# Tracing mutations at a nanobody interface with a sigma-70 region 4 protein

The target was an RNA polymerase sigma-70 region 4 domain-containing protein from Campylobacterales.

Target sequence: MNYRKEVRSLIEKLVGDLKEEEALIEALKRKLTKKEFKVFVAQGNGLSKEDIAKEVRIELDRVEEVLKALKKKINQEKIKKELCE

Starting nanobody, numbered sequentially along the chain: QVQLVESGGGLVQAGDSLRLSCAASGRTSTVLAVAWFRQAPGKEREFVAAIILFLDTTYYADSVRGRFTISKDNAKNTVNLRMNSLKSEDTAIYYCAATWNVDLRNYDEEENYKYWGQGTQVTVSS

In silico complex, binder last:
């Protein structure tokens, strides 16, 4: 899984350069909830929504809610600053 | 920087049990998956078992399935390999390896693991 690529796919307007993988992972773990981070990693590994639900142990209709929440959070300007160099 | 230290290796008889531990220190927030690999004399290093720490998902090589158990101990911040019904062919240096790159399809690939311990010798005599 490429964390920088997955984050870049979620960001609508990126100003600056994303942190390197290790530092980016630390920032993501600080800013995302445990559920959001688990879903982010599962999606970045190419799991279907059904498999994400099984792997993360949440209801299927909750997967989309979590994906929307993490996308909205990542697009906040304060959060983007934490994800960039 | 993550440092991994294996312990628990030794000399045992066939049929015995042994428990290996892998302790992580340093920048451990990036340790998202841990695996055990082993290398017997004159052979290529091979996958033994892996755990995806935040999912508690485990994987095993066919040669050890049912005999070995990988688990985490959150209180001690260690990953353990419990080895039951040991055979002479289990004789090897056992390496703990860790990664931030969680790969649910390629969990058994050495290239996926970024941090490595120095290894611990397990010798099983008949």
């Amino acid at each position: 899984m490429n964390y920088r690529k997955e984050v870049r796919s979620l960001i609508e307007k990126l100003v600056g350069d994303l942190k390197e993988e290790e530092a980016l992972i630390e920032a993501l773990k600080r800013k995302l909830t445990k559920k959001e981070f688990k879903v982010f990693v599962a999606q970045g590994n190419g799991l279907s929504k059904e498999d994400i639900a099984k792997e993360v142990r949440i209801e299927l209709d909750r997967v989309e809610e979590v994906l929307k929440a993490l996308k909205k959070k990542i697009n906040q300007e304060k959060i983007k600053k934490e994800l960039c160099e | 920087q993550v440092q991994l230290v294996e312990s628990g290796g030794g000399l045992v008889q066939a049929g015995d049990s042994l428990r290996l531990s892998c302790a992580a220190s340093g920048r451990t927030s990036t340790v998202l998956a841990v695996a055990w690999f082993r290398q017997a004399p004159g052979k290529e290093r091979e996958f033994v078992a892996a755990i995806i720490l935040f999912l508690d998902t485990t994987y095993y090589a066919d040669s050890v399935r049912g005999r070995f158990t990988i688990s985490k101990d959150n209180a001690k911040n260690t990953v353990n390999l419990r080895m039951n019904s040991l055979k002479s062919e289990d004789t090897a240096i056992y390496y703990c390896a860790a990664t931030w790159n969680v790969d649910l399809r390629n969990y058994d690939e050495e290239e996926n693991y970024k941090y490595w311990g120095q290894g611990t010798q397990v010798t099983v005599s008949s």

All structures and effects on binding described here came from computation, and none was measured experimentally.

## Trial 1: W100F+Y115R

The double mutant W100F+Y115R scored far below its parent, the starting nanobody. In the binder's CDR3 loop, Trp100 had rested against target Tyr3, Glu22 and Ile25 and shared a backbone hydrogen bond with Tyr3, while binder Tyr115 had hydrogen-bonded to Glu22. The mutant could not be placed reliably on the target. A smaller ring at position 100 may have covered the patch less well, but the two effects were not separated.

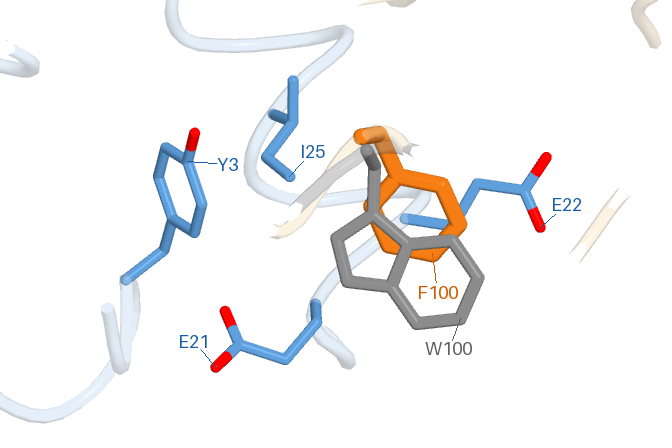
W100F is shown with the old side chain in gray, the new one in orange and target Tyr3, Glu21, Glu22 and Ile25 in blue. In every panel, a dashed line is a polar contact in that particular model; the description keeps to bonds found in a majority of the models.

## Trial 2: R27Y

R27Y gave a poorer predicted binder than the parent. Arg27, in the binder's CDR1, had lain against target Glu26 and formed a salt bridge with it. A neutral tyrosine cannot pair charges with this acidic helix, which probably contributed to the decline, although the new binding geometry was uncertain.

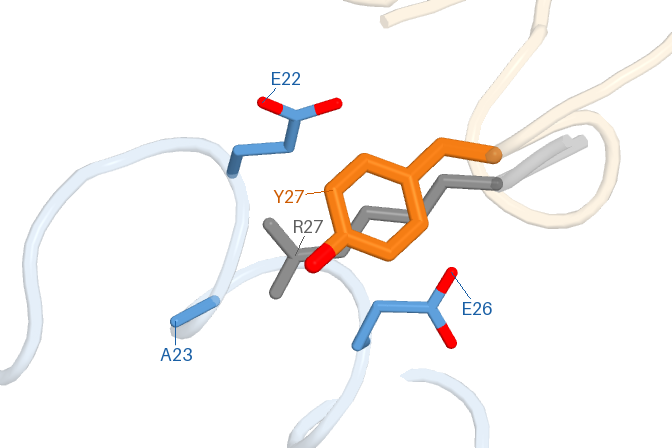
R27Y is shown beside target Glu22, Ala23 and Glu26.

## Trial 3: F54W+T57N+N101W

F54W+T57N+N101W produced a much poorer predicted binder. In the parent's CDR2, Phe54 had leaned on target Lys38 and Val41, and Thr57 had hydrogen-bonded to target Glu55. In CDR3, Asn101 had hydrogen-bonded to the backbone of target Met1. Two bulky tryptophans could have crowded the interface, but no dependable complex emerged, and no single mutation could be blamed.

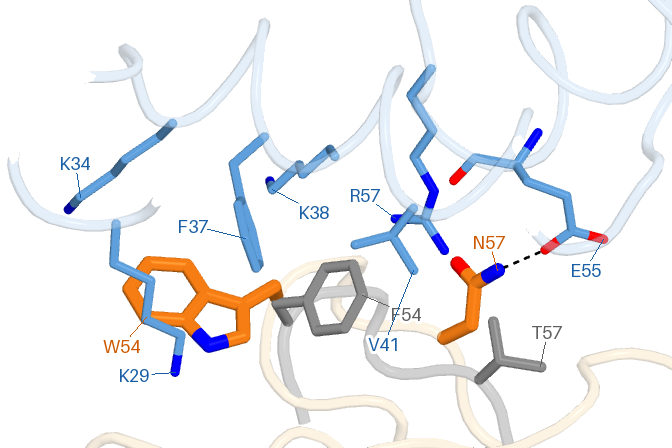
F54W+T57N appears with target residues including Phe37, Lys38, Val41 and Glu55.

## Trial 4: L55H+W100M+Y115R

With L55H+W100M+Y115R, the nanobody scored far below the parent. Leu55 in CDR2 had only grazed target Glu55 and Arg57, whereas binder Trp100 and Tyr115 had both engaged the surface around target Glu22. Flexible methionine lacks tryptophan's broad, flat face and may have fitted that surface poorly. The variant's placement was unresolved, as was the contribution of the histidine.

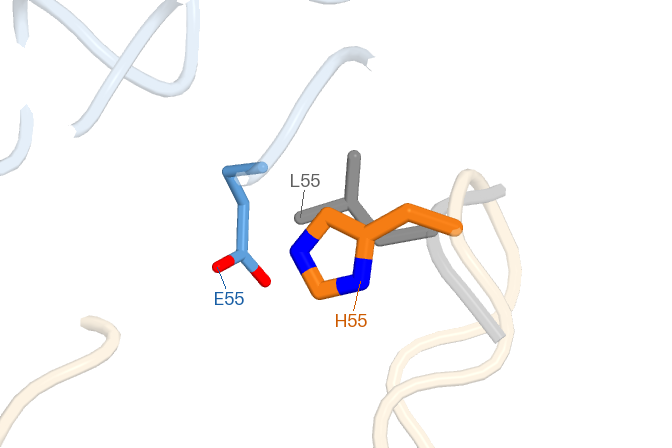
L55H is shown near target Glu55, with the variant laid onto the parent's pose.

## Trial 5: N101Y

The single mutation N101Y scored below the parent. It replaced the compact CDR3 amide that had hydrogen-bonded to the backbone of target Met1. Tyrosine can also donate a hydrogen bond, but its hydroxyl sits much farther from the main chain and may have overshot this partner. There was no trustworthy model of the complex to confirm this.

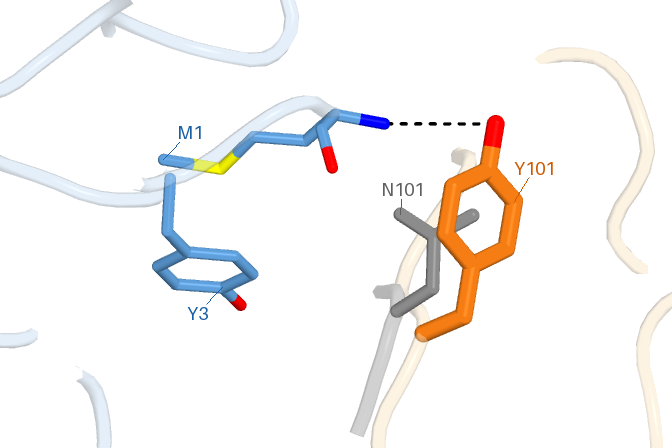
N101Y is drawn with target Met1 and Tyr3.

## Trial 6: N101S

N101S also made a poorer predicted binder, with no well-defined position on the target. Serine is polar but shorter than asparagine, and may have fallen short of target Met1. Since both a larger and a smaller hydroxyl-bearing residue lost ground, the reach and shape of binder Asn101 seemed to matter more than polarity alone.

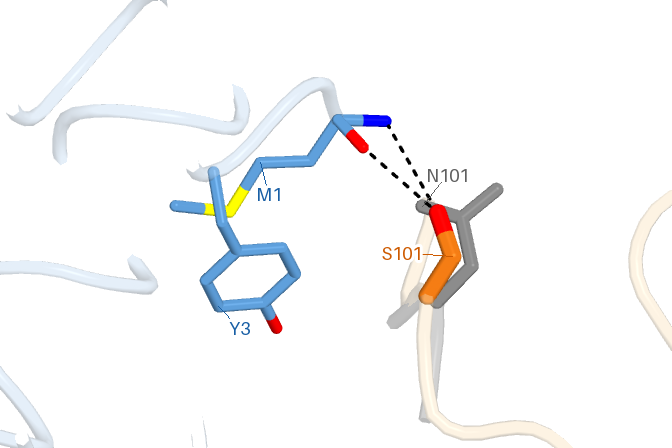
N101S is drawn with target Met1 and Tyr3.

## Trial 7: Y115R

On its own, Y115R scored below the parent. Binder Tyr115 had hydrogen-bonded to target Glu22. Arginine could in principle have formed a salt bridge there, yet no reliable binding mode was found, so complementary charge was apparently insufficient. The decline was smaller than in trials 1 and 4, suggesting that the other mutations in those variants added costs of their own.

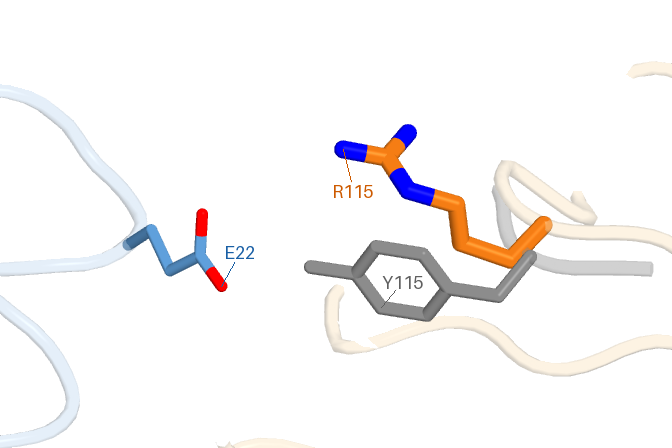
Y115R appears next to target Glu22.

## Trial 8: L32V+R105K

L32V+R105K was a poorer predicted binder than the parent. Leu32 in CDR1 had nestled against target Lys29 and Phe37, while Arg105 in CDR3 had made only glancing contact with target Asn45 and Gly46. Shortening the leucine may have left a gap, but the mutant's orientation was uncertain and an effect of R105K could not be excluded.

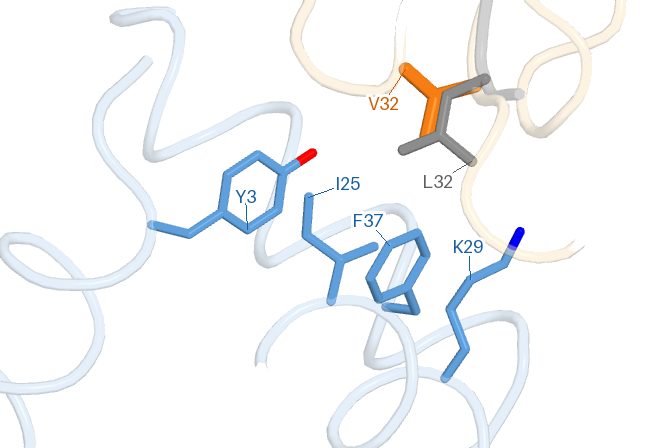
L32V is shown among target Tyr3, Ile25, Lys29 and Phe37.

## Trial 9: V102T+Y115S

The pair V102T+Y115S scored far below the parent. Binder Val102 had made hydrophobic contact with target Val41 and a backbone hydrogen bond with target Asn45. Threonine kept valine's shape but introduced a hydroxyl, while serine removed the ring that let binder Tyr115 reach target Glu22. Either change, or both, could explain why no convincing complex was predicted.

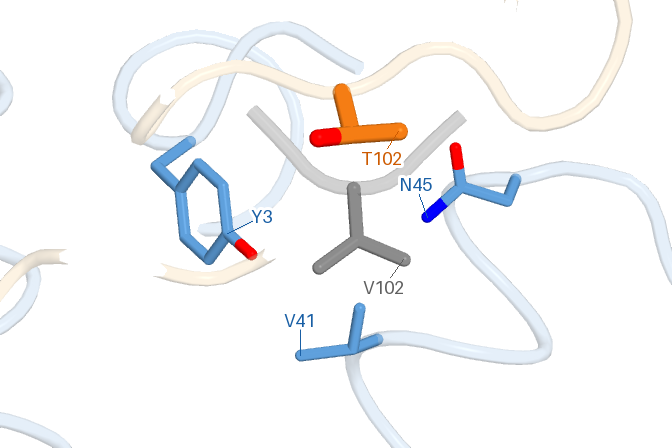
V102T is shown with target Tyr3, Val41 and Asn45.

## Trial 10: R27K

R27K yielded a poorer predicted binder, so the starting nanobody remained the parent. Lysine preserved the positive charge that had paired with target Glu26, but the variant could not be positioned with confidence. Together with R27Y, this suggested that the site favored arginine's flat, multiply hydrogen-bonding guanidinium group as well as its charge.

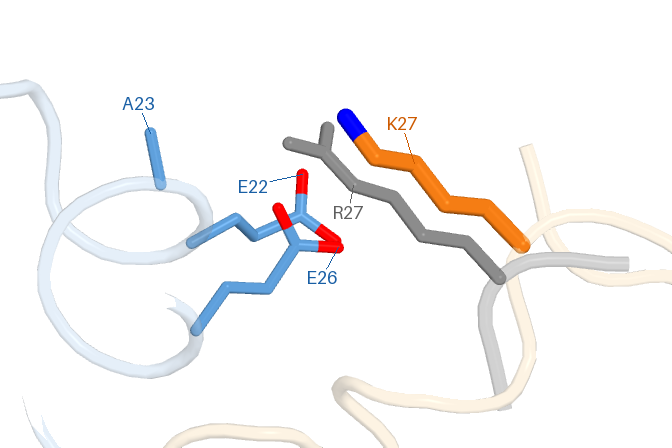
R27K is shown beside target Glu22, Ala23 and Glu26.

## Trial 11: T30Y

T30Y scored far above the parent and was carried forward. Thr30 in CDR1 had touched target Glu22 and Glu26, and tyrosine kept both contacts while also reaching Ile25. Nearby, binder Ser29 settled against Glu26, and binder Leu32 gained contact with target Tyr3 and Ile25.

The ring probably helped by covering hydrophobic surface between the helix's glutamates. The hydrogen bond from binder Tyr115 to Glu22 disappeared, so that bond was dispensable in this setting and may not fully explain trial 7.

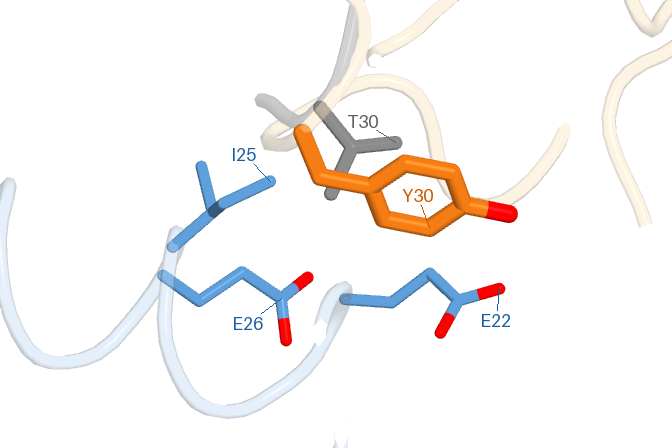
T30Y is drawn with target Glu22, Ile25 and Glu26.

## Trial 12: F54L+T57S

Adding F54L+T57S to the new parent made a much poorer predicted binder. Binder Phe54 had lain across target Phe37, Lys38 and Val41, and binder Thr57 had both touched and hydrogen-bonded to target Glu55. Each replacement kept the general chemistry but reduced the bulk, perhaps loosening CDR2 at two points at once. The model was too uncertain to show which contacts survived.

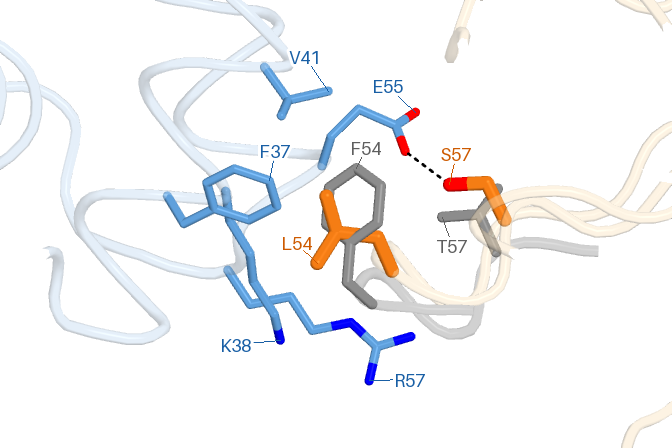
F54L+T57S appears with target Phe37, Lys38, Val41, Glu55 and Arg57.

## Trial 13: Y30F+F54I+W100Y

Y30F+F54I+W100Y was a better predicted binder and became the parent. Binder Phe30 retained the contacts with target Glu22, Ile25 and Glu26, so these did not require a hydroxyl. Binder Ile54 stayed against target Phe37 and Lys38 but lost Val41.

In the preceding parent, Trp100 had kept its backbone hydrogen bond with target Tyr3 but rested only against Ile25. Binder Tyr100 preserved both interactions and also fitted against target Tyr3, Glu21 and Glu22. Elsewhere in the binder, Val102 gained a backbone hydrogen bond with Tyr3, Tyr115 regained its bond to Glu22, and Ser29 lost its close packing with Glu26. The broader fit of Tyr100 was a plausible source of the gain, but none of the three mutations was tested alone.

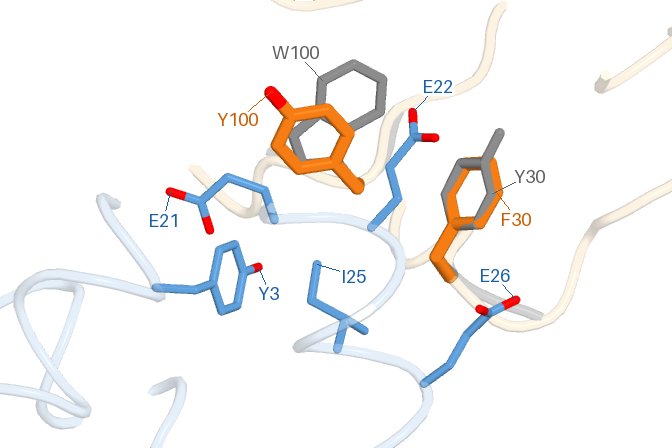
Y30F+W100Y is shown with target Tyr3, Glu21, Glu22, Ile25 and Glu26.

## Trial 14: F30Y+T99G

F30Y+T99G scored above the parent, and both mutations were kept. The restored binder Tyr30 met the same target residues as phenylalanine had: Glu22, Ile25 and Glu26. Position 99 in CDR3 had no persistent target contact before or after.

Binder Ser29 regained its packing with Glu26 as binder Arg27 lost its own, and the two hydrogen bonds gained in trial 13 disappeared. These contacts did not explain the improvement. Glycine may have let the loop adjust, but its effect was not separated from that of the added hydroxyl.

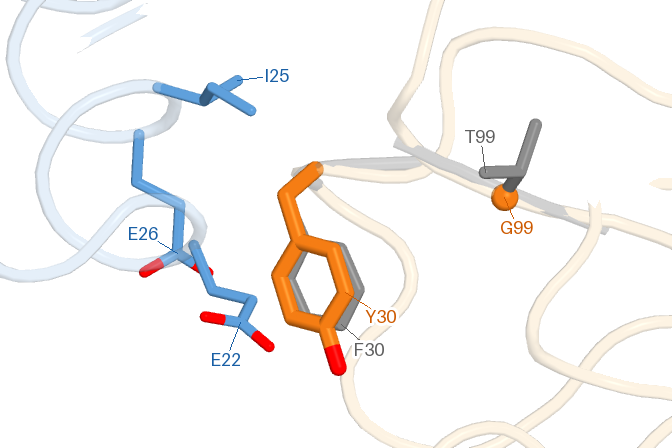
F30Y+T99G is shown with target Glu22, Ile25 and Glu26.

## Trial 15: L32I+Y100L

L32I+Y100L scored far below the parent. Binder Leu32 had fitted among target Tyr3, Ile25 and Phe37, sharing the first two with binder Tyr100. Isoleucine moved the branch point at position 32, and leucine removed the ring at position 100. Reshaping two side chains over the same patch may have spoiled the fit, although no credible arrangement of the complex was available to show how.

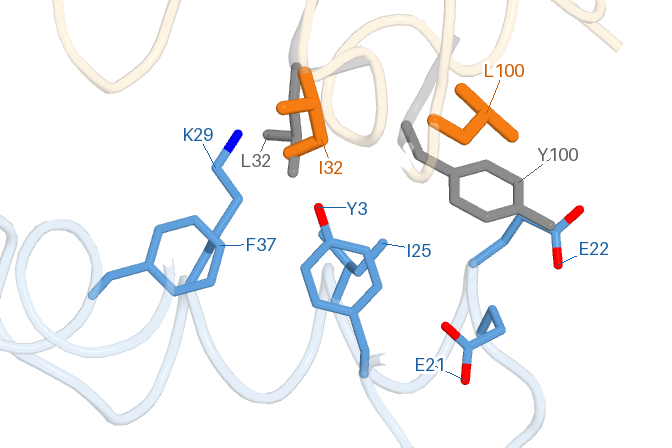
L32I+Y100L is laid onto the parent's pose near target Tyr3, Glu21, Glu22, Ile25, Lys29 and Phe37.

## Trial 16: Y30V

Y30V made a poorer predicted binder than the parent. Valine still touched target Glu22 and Glu26, but both it and binder Leu32 were now out of contact with target Ile25. Binder Arg27 gained a salt bridge to Glu22 and packing with Glu26, and binder Tyr115 again hydrogen-bonded to Glu22. These additions did not make up the difference, which suggested that covering Ile25 was worth more than extra polar contacts.

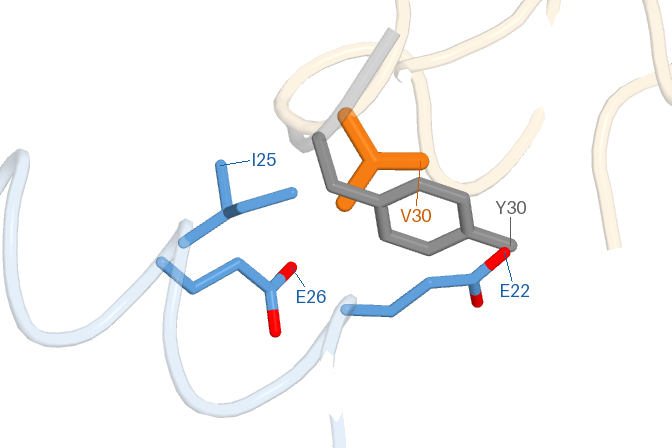
Y30V appears beside target Glu22, Ile25 and Glu26.

## Trial 17: Y30K

The Y30K variant scored far below the parent. A positive charge might seem suited to target Glu22 and Glu26, but the prediction did not settle on a binding mode. Lysine probably could not replace the ring's coverage of target Ile25, and partly burying a charge may have added a penalty that valine avoided.

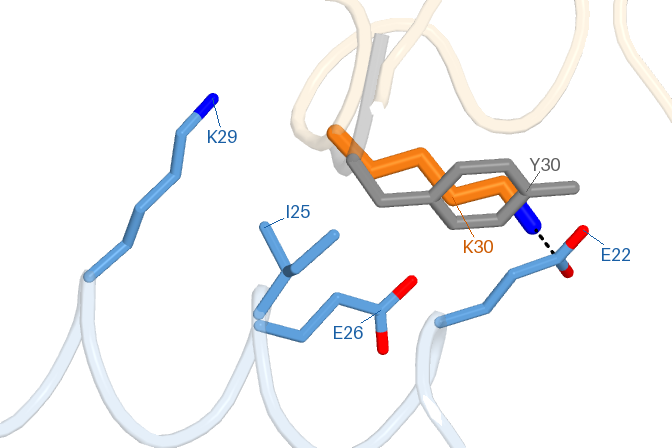
Y30K appears beside target Glu22, Ile25, Glu26 and Lys29.

## The resulting design and the target's preferences

The best design came from trial 14. It carried T30Y+F54I+T99G+W100Y and was a far better predicted binder than the starting nanobody, with a confidently modelled interface.

Final sequence: QVQLVESGGGLVQAGDSLRLSCAASGRTSYVLAVAWFRQAPGKEREFVAAIILILDTTYYADSVRGRFTISKDNAKNTVNLRMNSLKSEDTAIYYCAAGYNVDLRNYDEEENYKYWGQGTQVTVSS

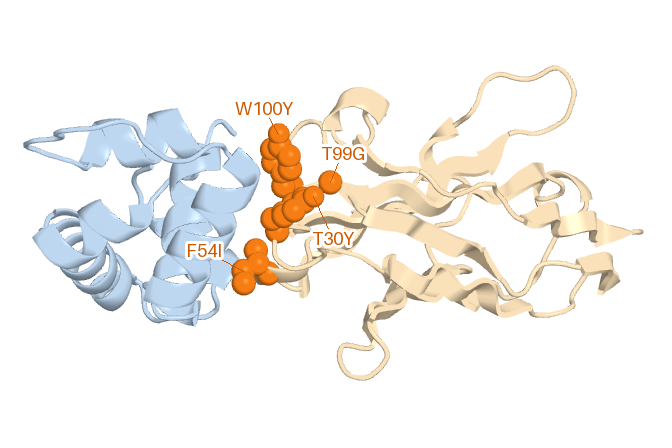
The final complex is shown with the target in pale blue, the binder in pale orange and the side chains that differ from the start as orange spheres.

Most clearly, the predictions favored an aromatic ring at binder position 30, covering target Ile25 between Glu22 and Glu26. Tyrosine and phenylalanine both reached this surface, whereas threonine, valine and lysine each scored below tyrosine. Binder Leu32 and Tyr100 extended the cluster toward target Tyr3, with Leu32 also reaching Phe37. Tyrosine or tryptophan appeared to suit position 100, although it was never mutated alone.

Around this center, the predictions favored binder Arg27 for its salt bridge to target Glu26, and binder Asn101 for its hydrogen bond to the backbone of target Met1. Support for other positions was less direct. In CDR2, hydrophobic Ile54 met target Phe37 and Lys38, and the hydroxyl-bearing Thr57 bonded to target Glu55. In CDR3, Val102 and Leu104 covered target Val41 and Leu47, respectively, and formed backbone hydrogen bonds with target Asn45, while binder Lys114 paired with Glu22.

The predictions argued against introducing Lys30 or Arg115 into the binder merely because glutamates lay nearby, and against assuming that a conservative change such as R27K was harmless. They favored a close fit over the target's hydrophobic patch, bordered by polar side chains of suitable reach and shape.